An arginine reaches out from a strand of our target, offering a positive charge and a long stalk to pack against. The protein is immunity protein 50 of a Flavobacteriaceae polymorphic toxin system, possibly just one domain of it, and the binder is an antibody Fv. Every structure and binding effect here comes from computation, not measurement.

Target sequence: MQDSNVVSRIELLIRKDNSTEKSFVLSQCDYSFNMDYYTEEKKPIDVNFSGTTKMVNDPIFIEWISNQPGEWSGYAKVFHREQETPSISLVFNKATVVSFSQSFSEYNSHSDAYFSMILKDVTFNDVKLH

Starting antibody: VH: QVQLQESGAEVMKPGASVKISCKATGYTFTDYNMEWVKQRPGHGLEWIGEIVIDDGEPYYNEKFKGKATFTADTSSNTAYMQLSSLTSEDSAVYYCARAVFILQYWGQGTTLTVSS VL: DIELTQSPATLSVTPGDSVSLSCRASQSVSMFLHWYQQKSHESPRLLIKYTDNLASGIPSRFSGSGSGTDFTLSINSVETEDFGMYFCQQSLSIFLTFGGGTKLEIK

Co-folded model of the target and the binder:
Amino acid sequence: MQDSNVVSRIELLIRKDNSTEKSFVLSQCDYSFNMDYYTEEKKPIDVNFSGTTKMVNDPIFIEWISNQPGEWSGYAKVFHREQETPSISLVFNKATVVSFSQSFSEYNSHSDAYFSMILKDVTFNDVKLH
Amino acid sequence: QVQLQESGAEVMKPGASVKISCKATGYTFTDYNMEWVKQRPGHGLEWIGEIVIDDGEPYYNEKFKGKATFTADTSSNTAYMQLSSLTSEDSAVYYCARAVFILQYWGQGTTLTVSS
Amino acid sequence: DIELTQSPATLSVTPGDSVSLSCRASQSVSMFLHWYQQKSHESPRLLIKYTDNLASGIPSRFSGSGSGTDFTLSINSVETEDFGMYFCQQSLSIFLTFGGGTKLEIK
């Protein structure tokens, strides 16, 4: 009944350095926050982020997994139908890819790449997470 | 090296239609959107809309709905914008630009002159 | 639509001066504000992306700052090749918009 609850677009940008970045339109994503309730030490809140993109001939995810120190930055935006601005904005200064997989099928005209990553130093909808 | 090559300048009469092309080289055409921008002296830059090349879905600025139509041909790596029912208000320079979110690479511009 | 208002409309300076150009958004665009330069008879060129990230090949005399609704492009020690038009553009919205531009001209 509220068509505005349908996701219409998911944008992901990852940036290796000031001169190198790649942008993706994702078909789905999810995120979660992990809190450590059992320690008195205040720790930054990390965000687990995963998503699906169509297979691209771009080695950036493989480069990211194979040799990155975790200095990659970027953002994700989720837009809902009939909204001009994103309902969810994740801006991160560090990201580490935890997994990357692709699937192929001889009877499917689409091949999807699945990835997961840990985001650090995150701002969620203009709220800085610690 | 990314390059966007637009079709040449056009002189058209009111009421006609014109189709401007934008040929892309130096990257995987289907990985990026193509944006279209209008520039008139005294009016600055106006975003006409974009086409998501991968699925062919166009998105138009409301001001240009019914005026502009976007298409793309992935076999020739060429995006097209058709402008219909031309008036003198359509006289402008038209740019294509490659974006996902920022307009990093621009075509050279196509000058359209509509006069009787 | 998110409106971007640039000021001043025209800025007359002597080479060697340092200048600041303003862009104000009608609502917050977070850090999704970009700057372009356009010289006479040329296509726009990306200068600054995401508020303060210098685009590839752009001289370090250009810098950007701001957040939310108020943004500034700064040029330290203007050179003769810097004269022309400067536009801001927001990409928070799926519908992109540009500012009206600031003309930087020789005094």

H: and L: mark the heavy and light chains, each numbered sequentially, and unprefixed residues belong to the target. That arginine is Arg9. The site spans strands carrying Leu13, Tyr75 and Lys77, and loops carrying Glu84 and Asp126. Each step modifies the template, the best design so far.

## Step 1: a ring in CDR-L3

What does L:Leu92→Tyr do? It is predicted to strengthen binding, and it enters the template. Tyrosine packs against Thr85 and Pro86, just as leucine does. The partners are unchanged, so any explanation is inference, but flat aromatic rings often sit well against proline.

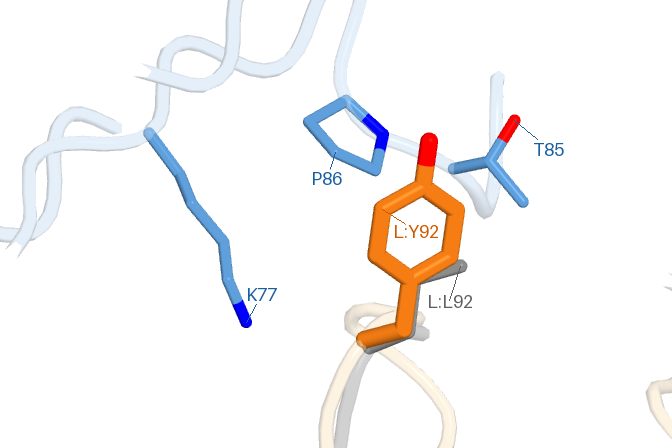
L:Leu92→Tyr near Lys77, Thr85 and Pro86, with the old side chain gray, the new one orange and target residues blue. In every panel, a dashed line is a polar contact in that particular model; the description keeps to bonds found in a majority of the models.

## Step 2: CDR-H1 and CDR-L3

Suppose we combine H:Tyr32→Phe with L:Tyr92→Glu? The pair is predicted to be damaging, so the template stands. Glutamate forms a salt bridge with Lys77 and keeps Pro86, but gives up Thr85. H:32 loses its faint contact with Lys22, and L:Asn53 its hydrogen bond to Asn18. The salt bridge may not repay the lost ring, though either swap could be responsible.

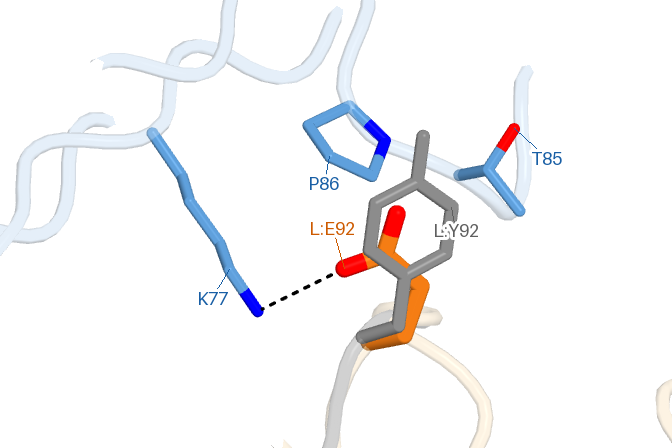
L:Tyr92→Glu with Lys77, Thr85 and Pro86.

## Step 3: smaller heavy-chain residues

How about H:Glu50→Asp in CDR-H2 with H:Phe101→Leu in CDR-H3? Together they are predicted to weaken binding greatly and are dropped. In the template, H:Glu50 forms a salt bridge with Arg9 and H:Phe101 packs against Glu11. The variant cannot be placed reliably on the target, so we can only suspect that the shorter acid, the missing ring or both are to blame.

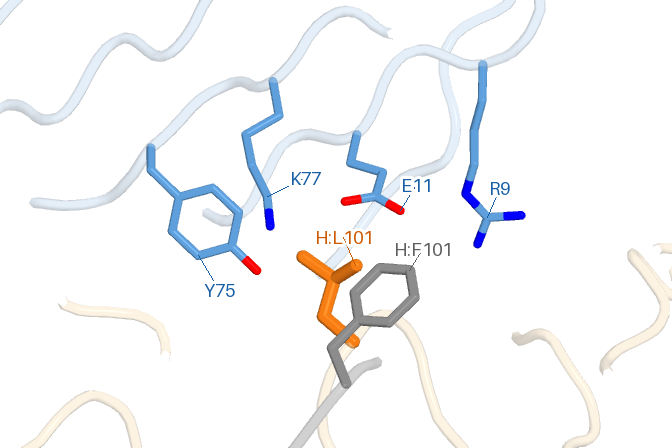
H:Phe101→Leu with Arg9, Glu11, Tyr75 and Lys77.

## Step 4: two arginines

What follows from H:Tyr32→Arg and L:Ile94→Arg? They are predicted to be tolerated, with no clear gain, and are not kept. Each lands near a like charge, H:Arg32 by Lys22 and L:Arg94 by Arg9, while L:Ser30 loses its hydrogen bond to Asp126. Yet L:Arg94 preserves isoleucine's packing on Arg9, Phe79 and Glu84, and its backbone hydrogen bond with Glu84. Its long stalk may stand in for a hydrophobic side chain.

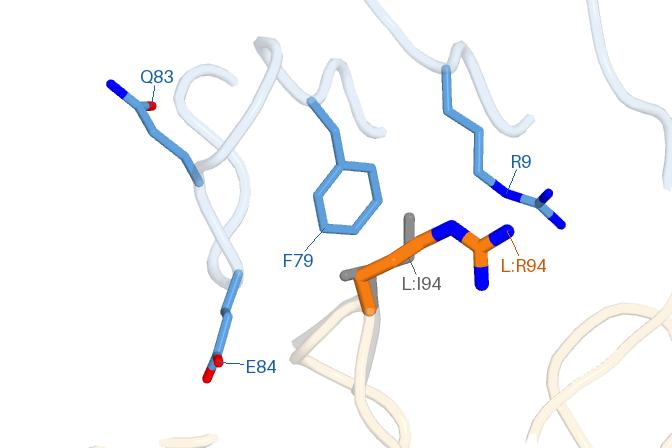
L:Ile94→Arg with Arg9, Phe79, Gln83 and Glu84.

## Step 5: within CDR-H3

And H:Val100→Gly with H:Gln104→Asp? This combination is predicted to be advantageous, and both swaps join the template. Valine's packing on Ser23 dwindles to a graze, and neither residue at H:104 holds a steady target contact. L:Asn53 lets go of Asn18, but H:Phe101 now reaches Leu13. Perhaps the loop settles differently, though we cannot credit either swap alone.

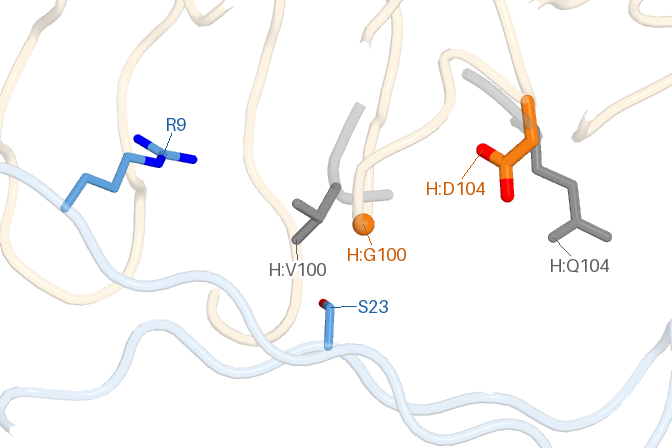
H:Val100→Gly and H:Gln104→Asp, with Arg9 and Ser23.

## Step 6: CDR1 of each chain

Where do H:Asn33→Leu and L:Ser30→Glu take us? They are predicted to strengthen binding, and both are carried forward. Leucine brushes Arg9, as asparagine does, and also Val25. Glutamate trades serine's hydrogen bond to Asp126 for one to Ser89, and packs against Asp126 despite their like charges. H:Tyr59 and L:Ile94 gain packing on Arg9, which may be part of the pair's benefit.

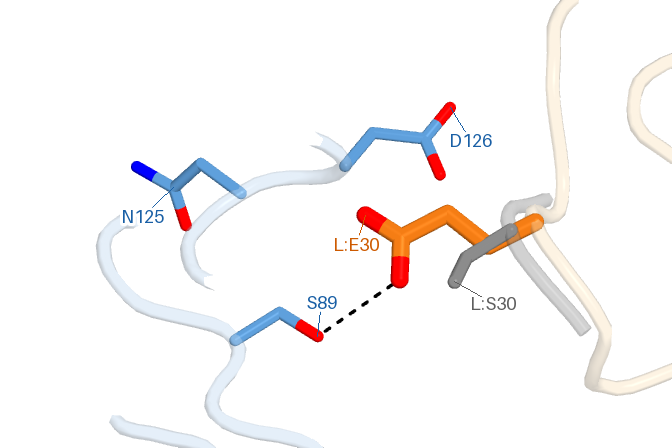
L:Ser30→Glu with Ser89, Asn125 and Asp126.

## Step 7: CDR-H2 and CDR-L1

What happens with H:Glu50→Phe and L:Gln27→His? The predicted effect is damaging, and we keep the template. Neither new residue contacts the target steadily. The salt bridge to Arg9 disappears, as do H:Tyr59's packing there and L:27's slight touch on Thr85. H:Phe101 shifts from Val25 toward Leu12 and Tyr75. Leaving Arg9 without its acid is the likelier cause, though that swap is not tested alone.

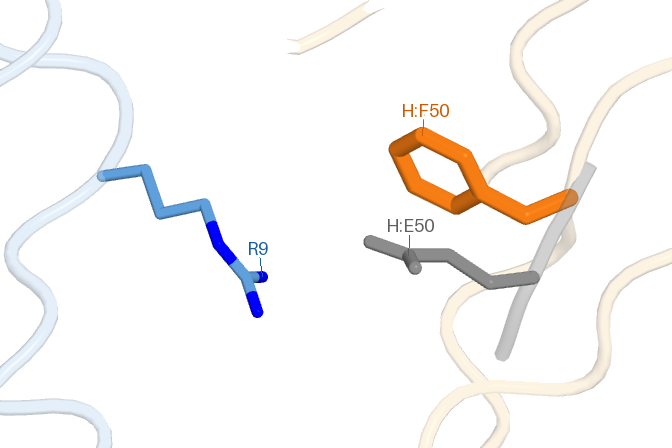
H:Glu50→Phe with Arg9.

## Step 8: a serine in CDR-H3

What does H:Phe101→Ser do by itself? It is predicted to weaken binding severely and is discarded. Phenylalanine covers Glu11, Leu13, Ser23 and Val25, whereas serine retains only Leu13 and hydrogen-bonds to Glu21. L:Tyr50 also loses its hold on Leu13 and Tyr75. Even a new backbone hydrogen bond from H:Gly100 to Ser23 does not compensate, suggesting that these strands need a broad hydrophobic cover.

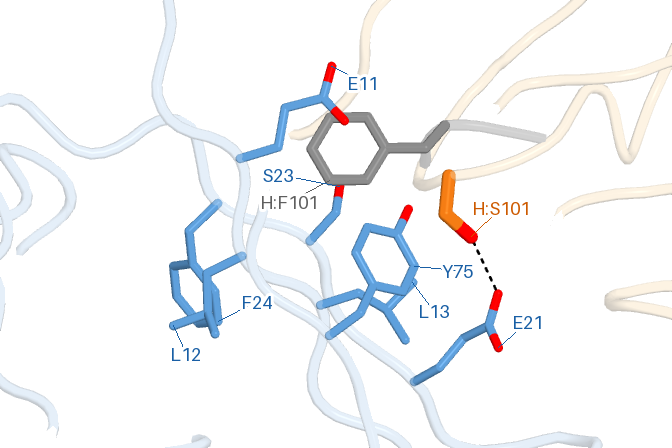
H:Phe101→Ser with Glu11, Leu13, Glu21, Ser23 and Tyr75.

## Step 9: neighbors in CDR-L3

How do L:Ser93→Thr and L:Ile94→Leu fare? They are predicted to be tolerated, leaving the template unchanged. Threonine replaces serine's hydrogen bond to the Glu84 backbone with packing on Glu84 and Thr85. Leucine stops packing on Glu84 but keeps Arg9, Phe79 and the backbone hydrogen bond. Gains and losses may roughly cancel.

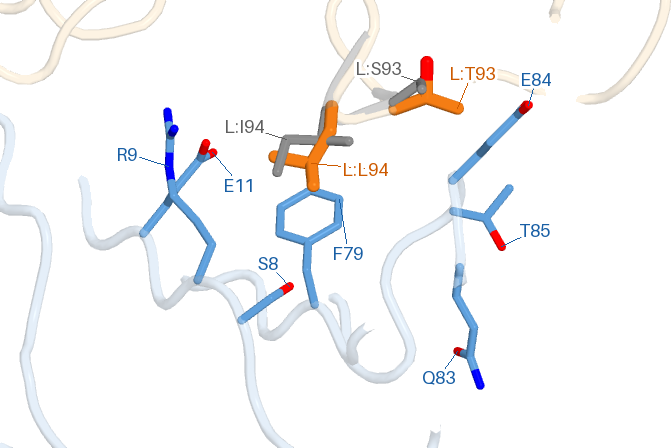
L:Ile94→Leu and L:Ser93→Thr, with Arg9, Phe79, Glu84 and Thr85.

## Step 10: CDR-H2 and CDR-L3

What if L:Ile94→Leu comes with H:Asp54→Glu instead? Predicted binding hardly moves, and neither is adopted. The longer acid packs against Lys54, which aspartate only skims, but forms no salt bridge. Leucine behaves as before, and L:Tyr50 loses its packing on Arg15.

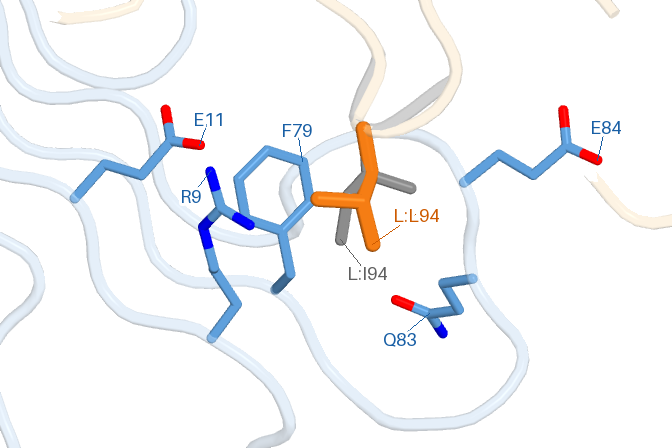
L:Ile94→Leu with Arg9, Phe79 and Glu84.

## Step 11: leucine alone

And L:Ile94→Leu with no companion? It is predicted to be neutral, so isoleucine stays. Again the packing on Glu84 goes, while Arg9, Phe79 and the backbone hydrogen bond remain. The branching of this side chain apparently matters little.

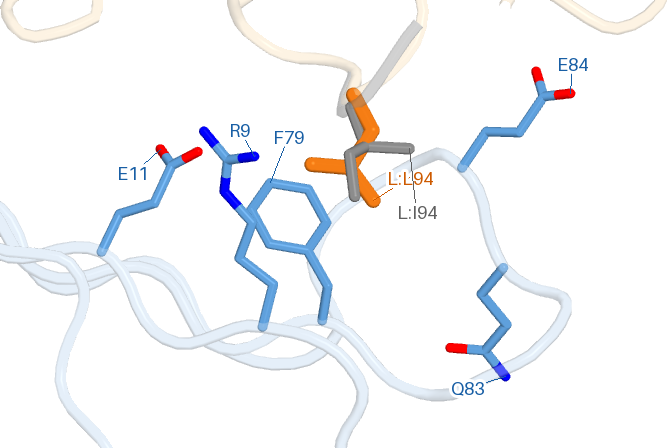
L:Ile94→Leu alone, with Arg9, Glu11, Phe79 and Glu84.

## Step 12: an acid and a base

What comes of H:Asp54→Glu with L:Phe95→Arg in CDR-L3? The pair is predicted to be tolerated but is not retained. This time glutamate hydrogen-bonds to the Met55 backbone, and L:Tyr50 again leaves Arg15. Arginine packs on Glu84 much as phenylalanine does. No salt bridge appears, which may be why the opposite charge earns nothing evident.

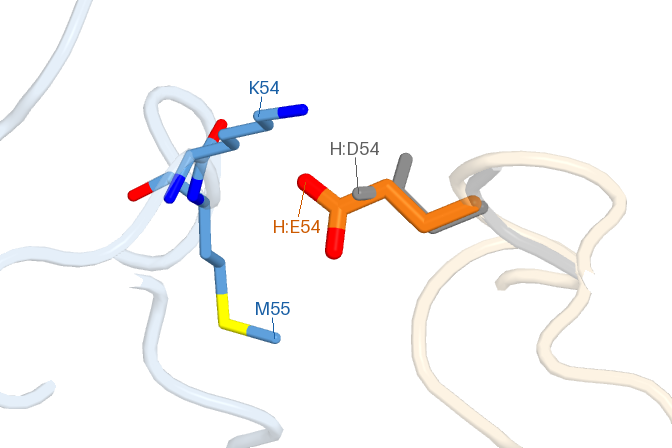
H:Asp54→Glu with Lys54 and Met55.

## Step 13: CDR-L2 and CDR-L3

Now what about L:Asn53→Ile with L:Ser93→Thr? No appreciable change in binding is predicted, and the template holds. Isoleucine turns glancing contacts with Arg15 and Asn18 into packing, and threonine again exchanges a hydrogen bond for packing on Glu84 and Thr85. L:Tyr50 loses Leu13, possibly offsetting any gain.

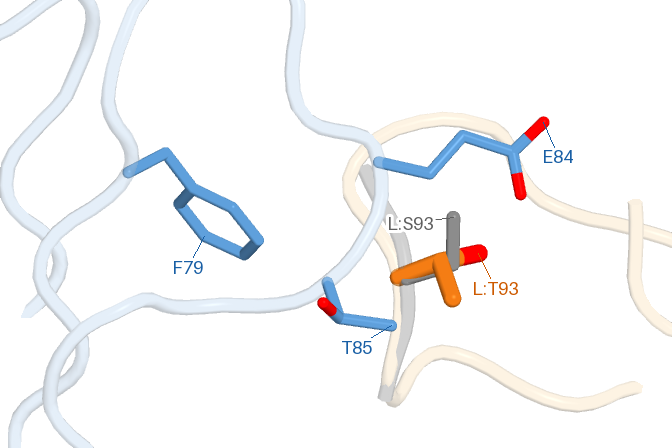
L:Ser93→Thr with Phe79, Glu84 and Thr85.

## Step 14: a histidine in CDR-L3

What does L:Ser93→His bring? It is predicted to weaken binding, so serine remains. Histidine packs on Glu84 and hydrogen-bonds to it, but serine's bond to that residue's backbone is gone, as is L:Lys49's to the Asn18 backbone. Threonine also gives up serine's bond without evident cost, so the ring's bulk is the more plausible trouble.

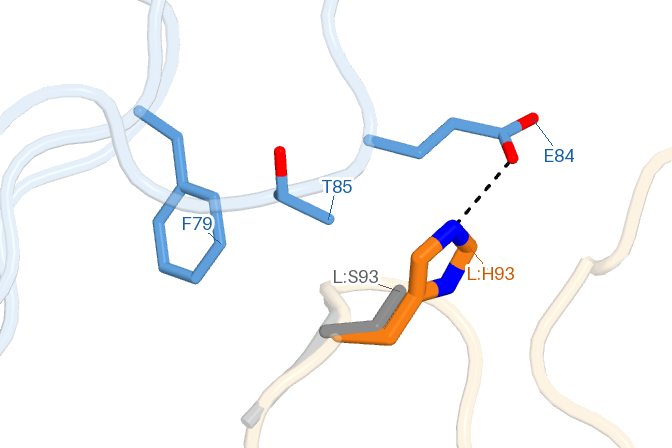
L:Ser93→His with Phe79, Glu84 and Thr85.

## Step 15: an amide in CDR-L2

Does L:Asp52→Asn make a difference? It is predicted to be neutral and is left out. Neither side chain has a lasting target contact, so the charge probably matters little. H:Phe101 picks up Tyr75 without apparent benefit.

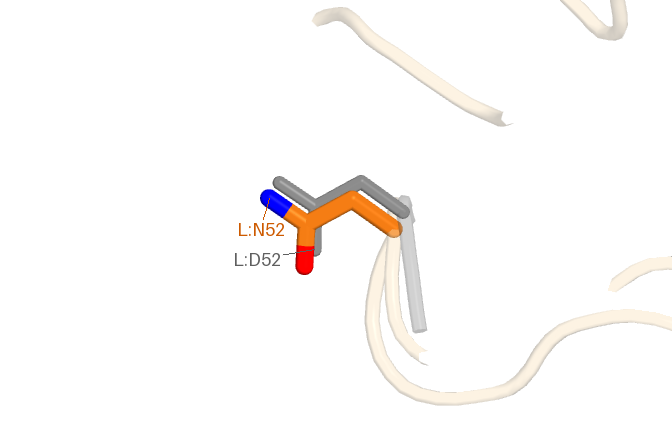
L:Asp52→Asn, with no target residue close enough to draw.

## Step 16: a charge reversal in CDR-L1

What do you expect from L:Glu30→Lys? The swap is predicted to be tolerated, no more, and glutamate stays. Lysine replaces the like-charge contact at Asp126 with a salt bridge but forfeits the hydrogen bond to Ser89. The two arrangements seem about equally useful.

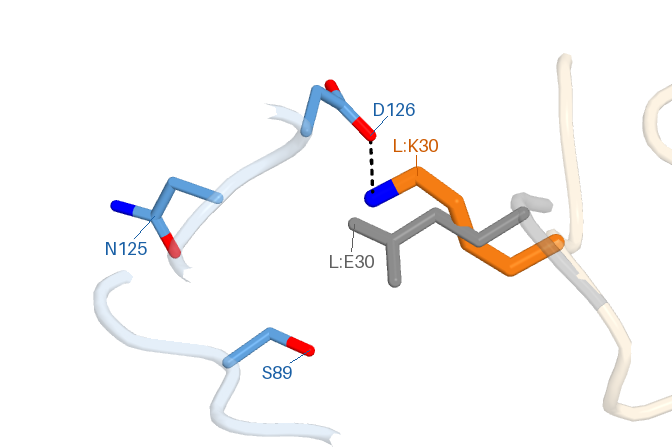
L:Glu30→Lys with Ser89, Asn125 and Asp126.

## What this target wants

The best design is the template from step 6, carrying H:Leu33, H:Gly100, H:Asp104, L:Glu30 and L:Tyr92. It is predicted to bind far better than the starting antibody, with a confidently modelled interface.

Final antibody: VH: QVQLQESGAEVMKPGASVKISCKATGYTFTDYLMEWVKQRPGHGLEWIGEIVIDDGEPYYNEKFKGKATFTADTSSNTAYMQLSSLTSEDSAVYYCARAGFILDYWGQGTTLTVSS VL: DIELTQSPATLSVTPGDSVSLSCRASQSVEMFLHWYQQKSHESPRLLIKYTDNLASGIPSRFSGSGSGTDFTLSINSVETEDFGMYFCQQSYSIFLTFGGGTKLEIK

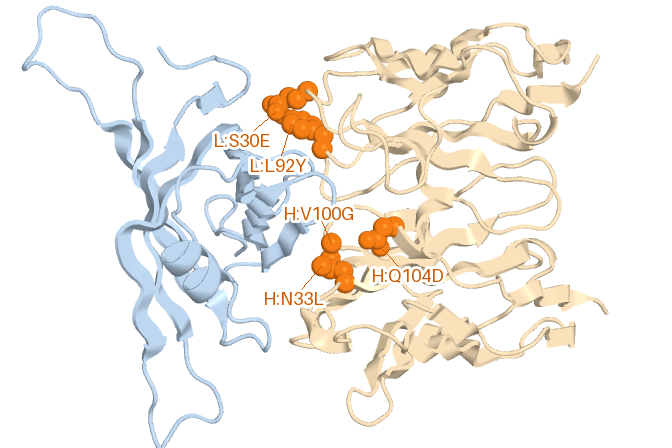
The final complex, with the target pale blue, the binder pale orange and side chains that differ from the start as orange spheres.

The predictions favor aromatic rings at H:101, over Glu11, Leu13, Ser23 and Val25, and at L:92, against Thr85 and Pro86. Single swaps support both. Paired swaps point to glutamate at H:50 for Arg9 and favor H:Gly100 with H:Asp104, and H:Leu33 with L:Glu30. L:Phe32, L:Lys49 and L:Tyr50 also contact the strands, but their importance is untested.

Along the Glu84 loop, the predictions favor a small side chain at L:93 and one with enough hydrocarbon to pack on Arg9 and Phe79 at L:94. L:30 accepts either charge. Avoid a small polar residue at H:101 or histidine at L:93, be wary of removing Arg9's partner, and do not assume that a new salt bridge will strengthen predicted binding.